Client: The target is a bacterial aldehyde ferredoxin oxidoreductase C-terminal domain-containing protein.

Target sequence: MQHVWNGYHFLGGPTIAWAMECWEEGKLTMEDTGGIELKYGNAEAMVKITEMIAKREGFGEILAEGSKKAAEIIGRGTEEYLIP

Starting minibinder: PGLGGDSASERAERRKRRIAFFRAAKKLLDEKESQELQNVDNSKSLSPAEKRESRNRTRTRFGTLIEHARMLAGQDVSSEILNEGLSVIQKSLQ

Backbone model:
């Protein structure tokens, strides 16, 4: 089942879109991300996150597992932003 | 000239660069994903269940990277950001 998001949702729930929503809702902190502000439109952060996912470093290692697993690791209500 | 607004030609050129970025990024990511999946399949130390799990984790990581590249390409960003994004993908996958 496909949902229309502002370009973030392709075939499921994009993990970075989930992380950005968690950030905008105050559920992620600088400690969680290693100092990265996951504000929508922060292209520099997106490039850094790309590197971290590819290298399995820090927050990128968590994101590399996908949003469902990342939400399980982080907790704190972040599961509420997962896309079915 | 007074106000620093974009022309339609400039917006179209930036759109072409975003499309080119995504195509290049996806090609690199697909190629590396195929290589890593082959390494999993050829493993002599993983059980069939472990191979299935490792393939799933590989597909998830590369799917996340492709989603991320698509989202970056969907933003109206500078060519410097796109070039850095592609460079990061190339270097991280070597």
């Amino acid at each position: 089942m496909q949902h229309v998001w502002n370009g973030y949702h392709f075939l499921g729930g994009p993990t970075i879109a989930w992380a950005m929503e968690c950030w905008e809702e105050g559920k992620l902190t600088m400690e969680d991300t290693g100092g990265i502000e996951l504000k929508y439109g922060n292209a520099e952060a997106m490039v850094k996150i790309t590197e971290m996912i590819a290298k399995r470093e820090g927050f990128g290692e968590i994101l590399a597992e996908g949003s469902k697993k990342a939400a399980e690791i982080i907790g704190r209500g972040t599961e509420e932003y997962l896309i079915p | 000239p007074g106000l620093g607004g974009d022309s339609a030609s400039e917006r179209a050129e930036r759109r072409k660069r975003r499309i080119a970025f995504f195509r290049a990024a996806k090609k690199l990511l697909d190629e590396k994903e195929s290589q890593e999946l082959q390494n999993v399949d050829n493993s002599k130390s993983l059980s069939p269940a472990e191979k299935r799990e490792s393939r799933n984790r590989t597909r998830t990581r590369f799917g996340t990277l492709i989603e991320h590249a698509r989202m970056l390409a969907g933003q109206d960003v500078s060519s410097e950001i796109l070039n850095e994004g592609l460079s990061v993908i190339q270097k991280s996958l070597q």

Consultant: All structures and changes in binding discussed here are predicted, not measured.

Client: The first trial changes the binder's threonine 64 to isoleucine, glycine 85 to alanine and isoleucine 89 to leucine. What happens?

Consultant: The modelled interface improves, making this the working design. Ile64 keeps threonine's contacts with the target's Thr15 and Ile53 and adds its Ala64. Position 85 still only grazes target Val47, and 89 still rests on target Thr50. Extra nonpolar contact may help, as may alanine's preference for helices, but the credit is shared.

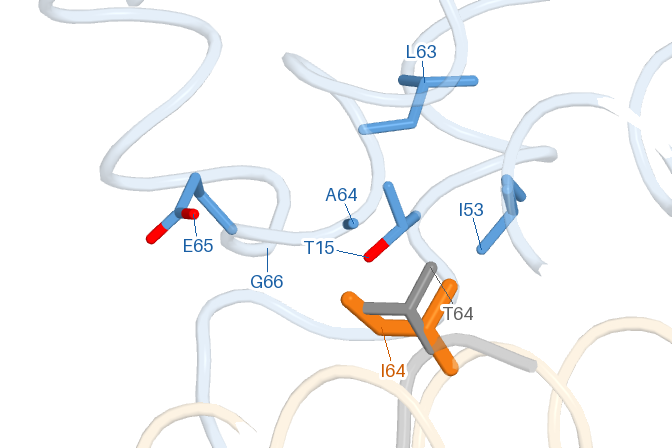
Threonine 64 to isoleucine near target Thr15, Ile53 and Ala64, with old side chain gray, new orange and target residues blue. Throughout, dashed lines are the polar contacts of just the one model drawn; a bond that most other predictions lack is treated as absent in the text.

Client: What about arginine 57 to tryptophan, glutamate 67 to threonine and isoleucine 81 to valine?

Consultant: That falls far behind in the prediction, with no reliable placement on the target. In the working design, Arg57 forms a salt bridge with target Glu65, while Glu67 and Ile81 touch the target's Gly13 and Ala43. Tryptophan cannot supply that charge, though any of the changes could be responsible.

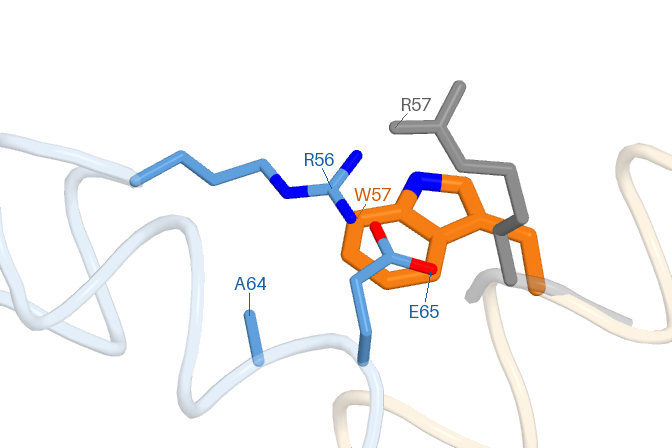
Arginine 57 to tryptophan, overlaid near target Arg56 and Glu65.

Client: And glycine 74 to serine?

Consultant: It is computed to be strongly unfavorable, leaving the binding position uncertain. Gly74 has no consistent target contact, so contacts don't explain this. The end of the binder's second helix may need a backbone shape that glycine adopts more easily.

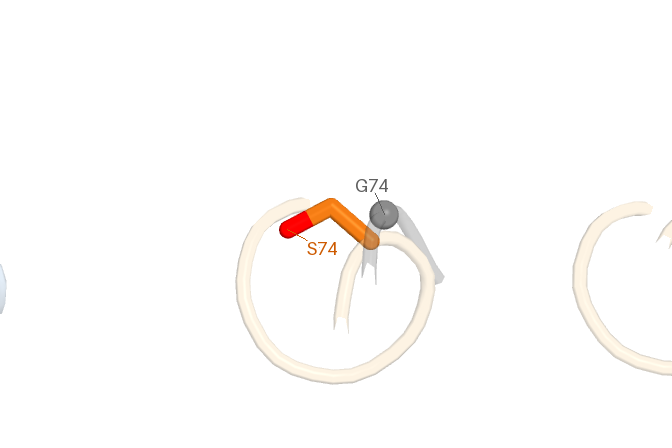
Glycine 74 to serine, with no target residue close enough to draw.

Client: Alanine 85 to glutamate?

Consultant: The variant is predicted to bind much worse and finds no convincing fit. Ala85, in the third helix, just brushes target Val47. A longer, charged side chain probably sits poorly so near that nonpolar group.

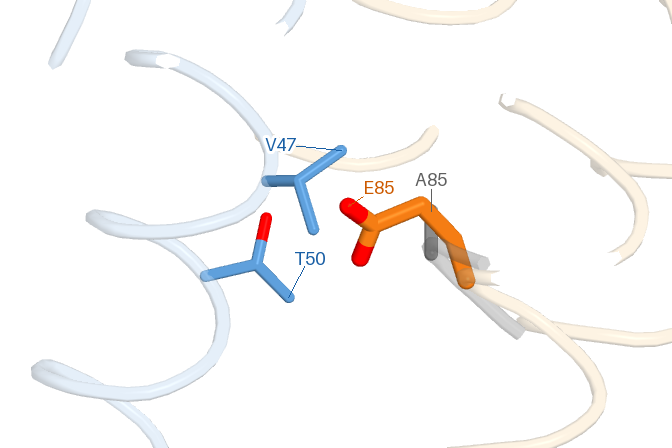
Alanine 85 to glutamate, overlaid near target Val47 and Thr50.

Client: How about arginine 15 to lysine, arginine 61 to glutamine and glutamine 75 to methionine?

Consultant: This comes out ahead in the prediction and becomes the working design. Arg61 placed a positive charge beside the target's Arg56. Neutral Gln61 hydrogen-bonds to that residue instead, while keeping the bonds to the backbone of target Ile53 and Ala54. The binder's Arg57 also gains a backbone hydrogen bond with Arg56.

In the binder's loop, Gln75 skimmed target Gly41 and Met46, whereas Met75 settles against target Gly41 and Ala43. Position 15 makes no lasting contact either way. Less repulsion and better packing are both plausible, and this trial cannot separate them.

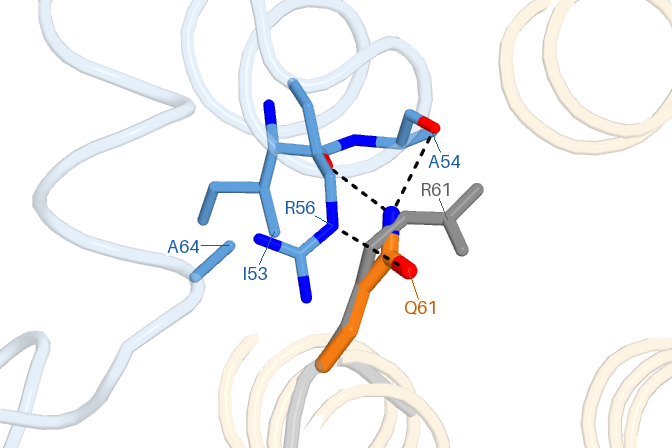
Arginine 61 to glutamine, overlaid near target Ile53, Ala54 and Arg56.

Client: What does leucine 65 to phenylalanine do?

Consultant: The modelled interface deteriorates sharply, and no dependable arrangement emerges. Leu65 lies against Ile53 and Ala54 on a target helix. I infer that this spot suits leucine's branched shape and cannot accommodate a rigid ring.

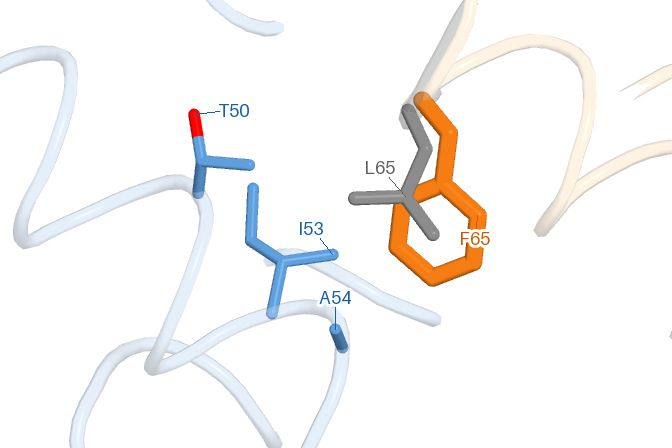
Leucine 65 to phenylalanine near target Thr50, Ile53 and Ala54.

Client: Take arginine 18 to glutamine, glutamine 61 to methionine and methionine 71 to valine.

Consultant: Together they underperform badly in silico, with no trustworthy complex. Methionine lacks Gln61's hydrogen-bonding amide, and valine may be too short to replace Met71 against the target's Gly12, Ile16, Met20 and Met46. Arg18 has no regular target contact. The blame cannot be divided.

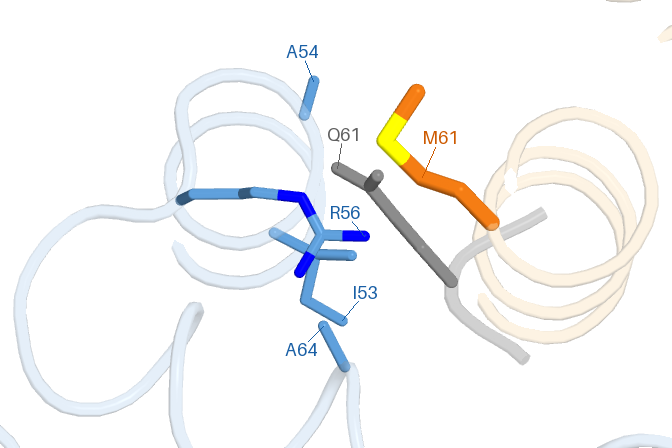
Glutamine 61 to methionine near target Ile53, Ala54 and Arg56.

Client: Arginine 57 to threonine, alanine 85 to valine and leucine 89 to methionine?

Consultant: Predicted binding is far worse, and the binder's placement is unresolved. Threonine gives up the salt bridge to target Glu65. Valine adds bulk near target Val47, and methionine replaces the leucine on target Thr50. Threonine and valine also favor helices less, so there are several possible causes.

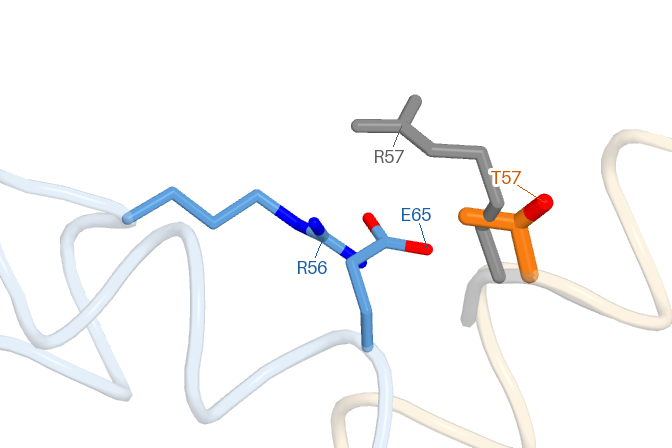
Arginine 57 to threonine, overlaid near target Arg56 and Glu65.

Client: What about methionine 71 to tyrosine?

Consultant: It comes out about level in the prediction, so Met71 stays. Tyrosine still covers the target's Ile16, Met20 and Met46, though it loses Gly12. This nonpolar patch seems to accept either a flexible chain or a ring.

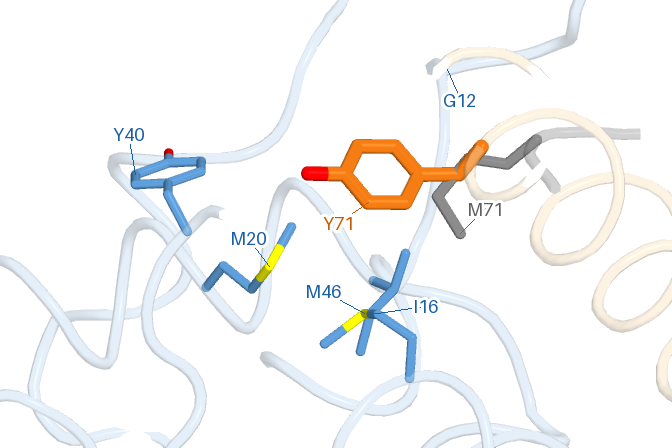
Methionine 71 to tyrosine near target Ile16, Met20 and Met46.

Client: And arginine 57 to isoleucine, glutamine 61 to tyrosine and glutamate 67 to aspartate?

Consultant: The combination is computed to be very unfavorable and yields no credible docking. It removes the charge paired with target Glu65 and the amide beside target Arg56. It also shortens Glu67, which hydrogen-bonds to the backbone of target Thr15. Any of these could matter.

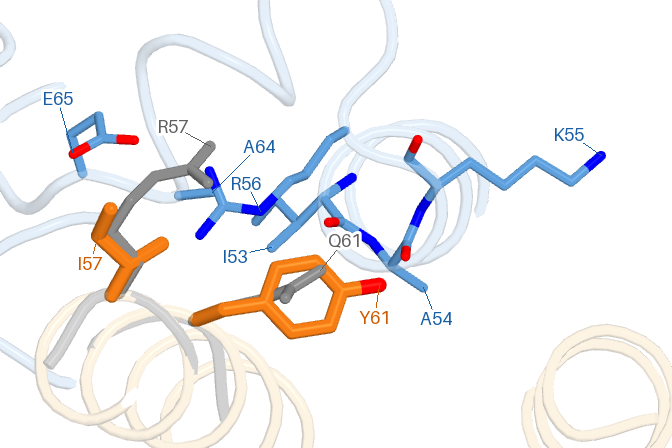
Glutamine 61 to tyrosine and arginine 57 to isoleucine, overlaid near target Ala54, Arg56 and Glu65.

Client: How do glutamate 67 to glutamine, leucine 72 to serine and methionine 75 to phenylalanine fare?

Consultant: They trail far behind in the prediction, without a clear binding mode. Small, polar serine would probably lose Leu72's packing on target Met46. Phenylalanine may fit less easily than Met75 against target Gly41 and Ala43, and position 67 loses its charge near target Thr15. No single cause is established.

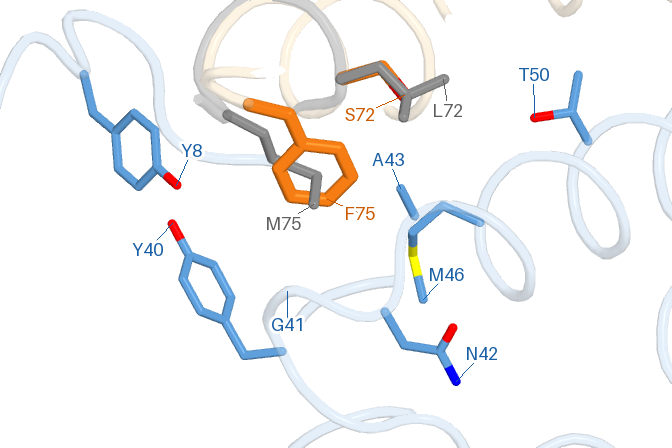
Methionine 75 to phenylalanine and leucine 72 to serine, overlaid near target Gly41, Ala43 and Met46.

Client: Leucine 65 to methionine, isoleucine 81 to leucine and leucine 93 to isoleucine?

Consultant: The modelled interface deteriorates greatly, and its geometry becomes uncertain. The original residues meet the target at Ile53 and Ala54 (Leu65), Ala43 (Ile81) and Ala54 (Leu93). All the replacements are nonpolar and similar in size, which suggests that exact shape matters in at least one place.

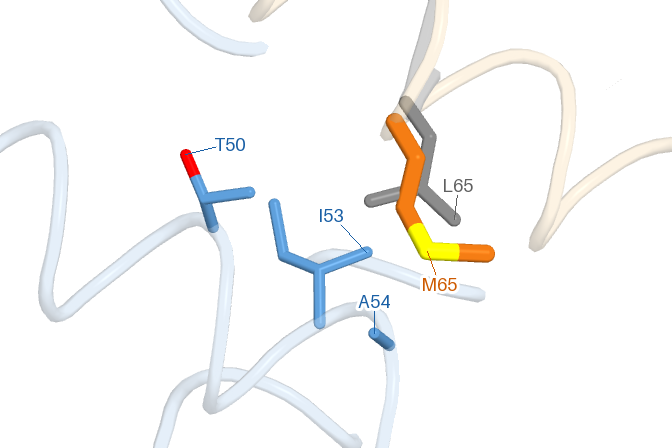
Leucine 65 to methionine, overlaid near target Thr50, Ile53 and Ala54.

Client: What happens with histidine 68 to asparagine?

Consultant: It outperforms the working design in silico and takes its place. His68, in the second helix, packs against target Ile16, Met46, Ile49 and Thr50, hydrogen-bonding to Thr50 and the Met46 backbone. Asn68 keeps only the Ile16 contact and the Thr50 bond. Elsewhere, the binder's Leu72 gains target Ala43, and its Glu67 loses target Gly13.

Having fewer contacts at 68 doesn't explain the gain. Perhaps the smaller side chain lets the helix seat more comfortably while still satisfying the threonine.

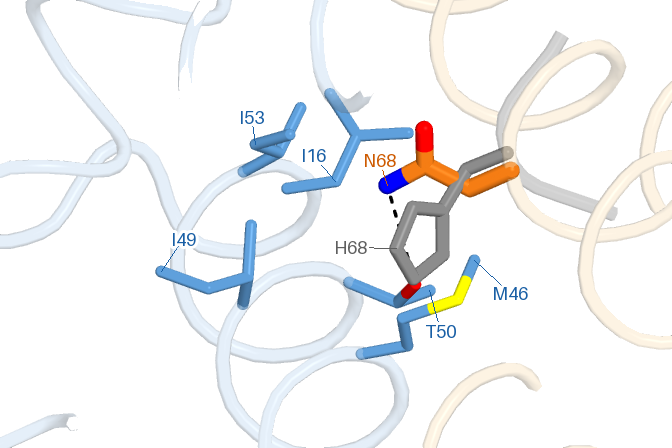
Histidine 68 to asparagine near target Ile16, Met46 and Thr50.

Client: Glutamine 61 to tyrosine, arginine 70 to glutamine and leucine 93 to histidine?

Consultant: This version is predicted to bind far worse, with no settled orientation. Tyrosine may be too bulky to reproduce Gln61's hydrogen bonds around target Arg56, and histidine puts a polar ring where Leu93 meets target Ala54. Arg70 makes no persistent target contact. Again, the effects cannot be separated.

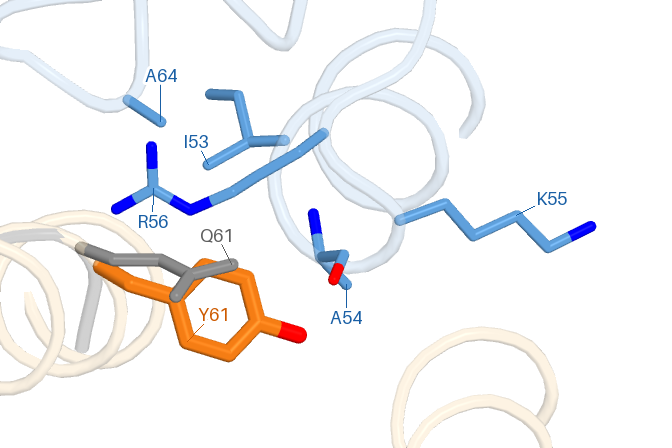
Glutamine 61 to tyrosine, overlaid near target Ile53, Ala54 and Arg56.

Client: And serine 92 to aspartate?

Consultant: The change is computed to be highly unfavorable. Like serine, aspartate touches target Lys55, but it also brings a negative charge close to target Glu51. The binder shifts, and its Arg57 loses the backbone hydrogen bond with target Arg56. Repulsion probably outweighs any attraction to the lysine.

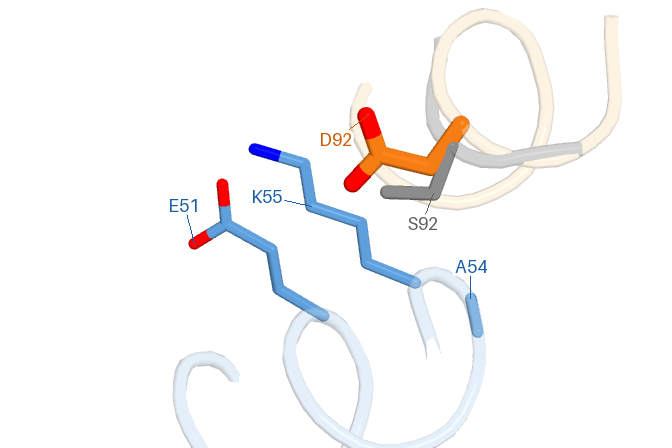
Serine 92 to aspartate near target Glu51 and Lys55.

Client: What about arginine 57 to aspartate, glutamate 84 to serine and alanine 85 to valine?

Consultant: That underperforms by a wide margin in silico, and the complex is poorly defined. Aspartate would face target Glu65 with a like charge. Serine shortens the side chain resting on target Val47, while valine may crowd that area. Each is a possible contributor.

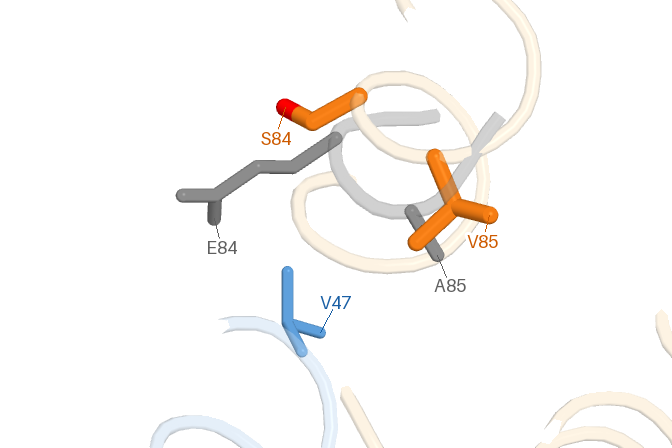
Alanine 85 to valine and glutamate 84 to serine, overlaid near target Val47.

Client: Which design is best overall?

Consultant: The one carrying Lys15, Gln61, Ile64, Asn68, Met75, Ala85 and Leu89. It is predicted to bind far better than the start, with a confidently modelled interface.

Final sequence: PGLGGDSASERAERKKRRIAFFRAAKKLLDEKESQELQNVDNSKSLSPAEKRESRNRTRTQFGILIENARMLAGMDVSSEILNEALSVLQKSLQ

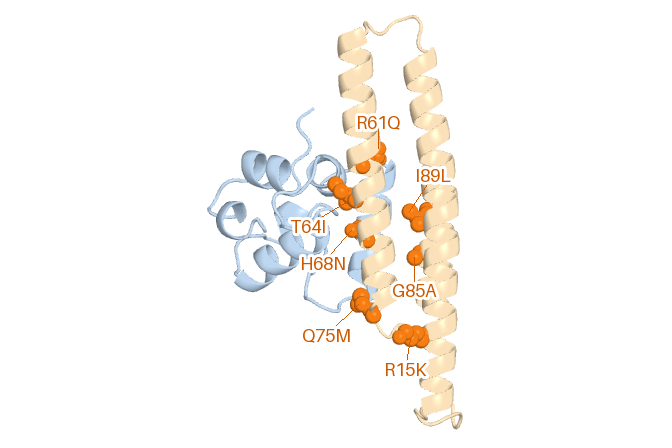
The final complex, target pale blue and binder pale orange, with side chains that differ from the start as orange spheres.

Client: So what does this target want from a binder?

Consultant: The predictions favor nonpolar packing from the second and third helices and the loop between them. Ile64 and Leu65 cover target Ile53, while Leu89 and Leu93 meet target Thr50 and Ala54. Leu72, Met75 and Ile81 gather around target Ala43, and methionine or tyrosine at 71 covers target Ile16 and Met46.

They also favor well-placed polar partners: Asn68 for target Thr50, neutral Gln61 beside target Arg56, and Arg57 opposite target Glu65. The evidence for Gln61, Arg57 and most packing positions comes from combined changes, so it is less certain.

The clearest things the predictions advise against are phenylalanine at 65, an acidic side chain at 85 or 92, and serine in place of Gly74.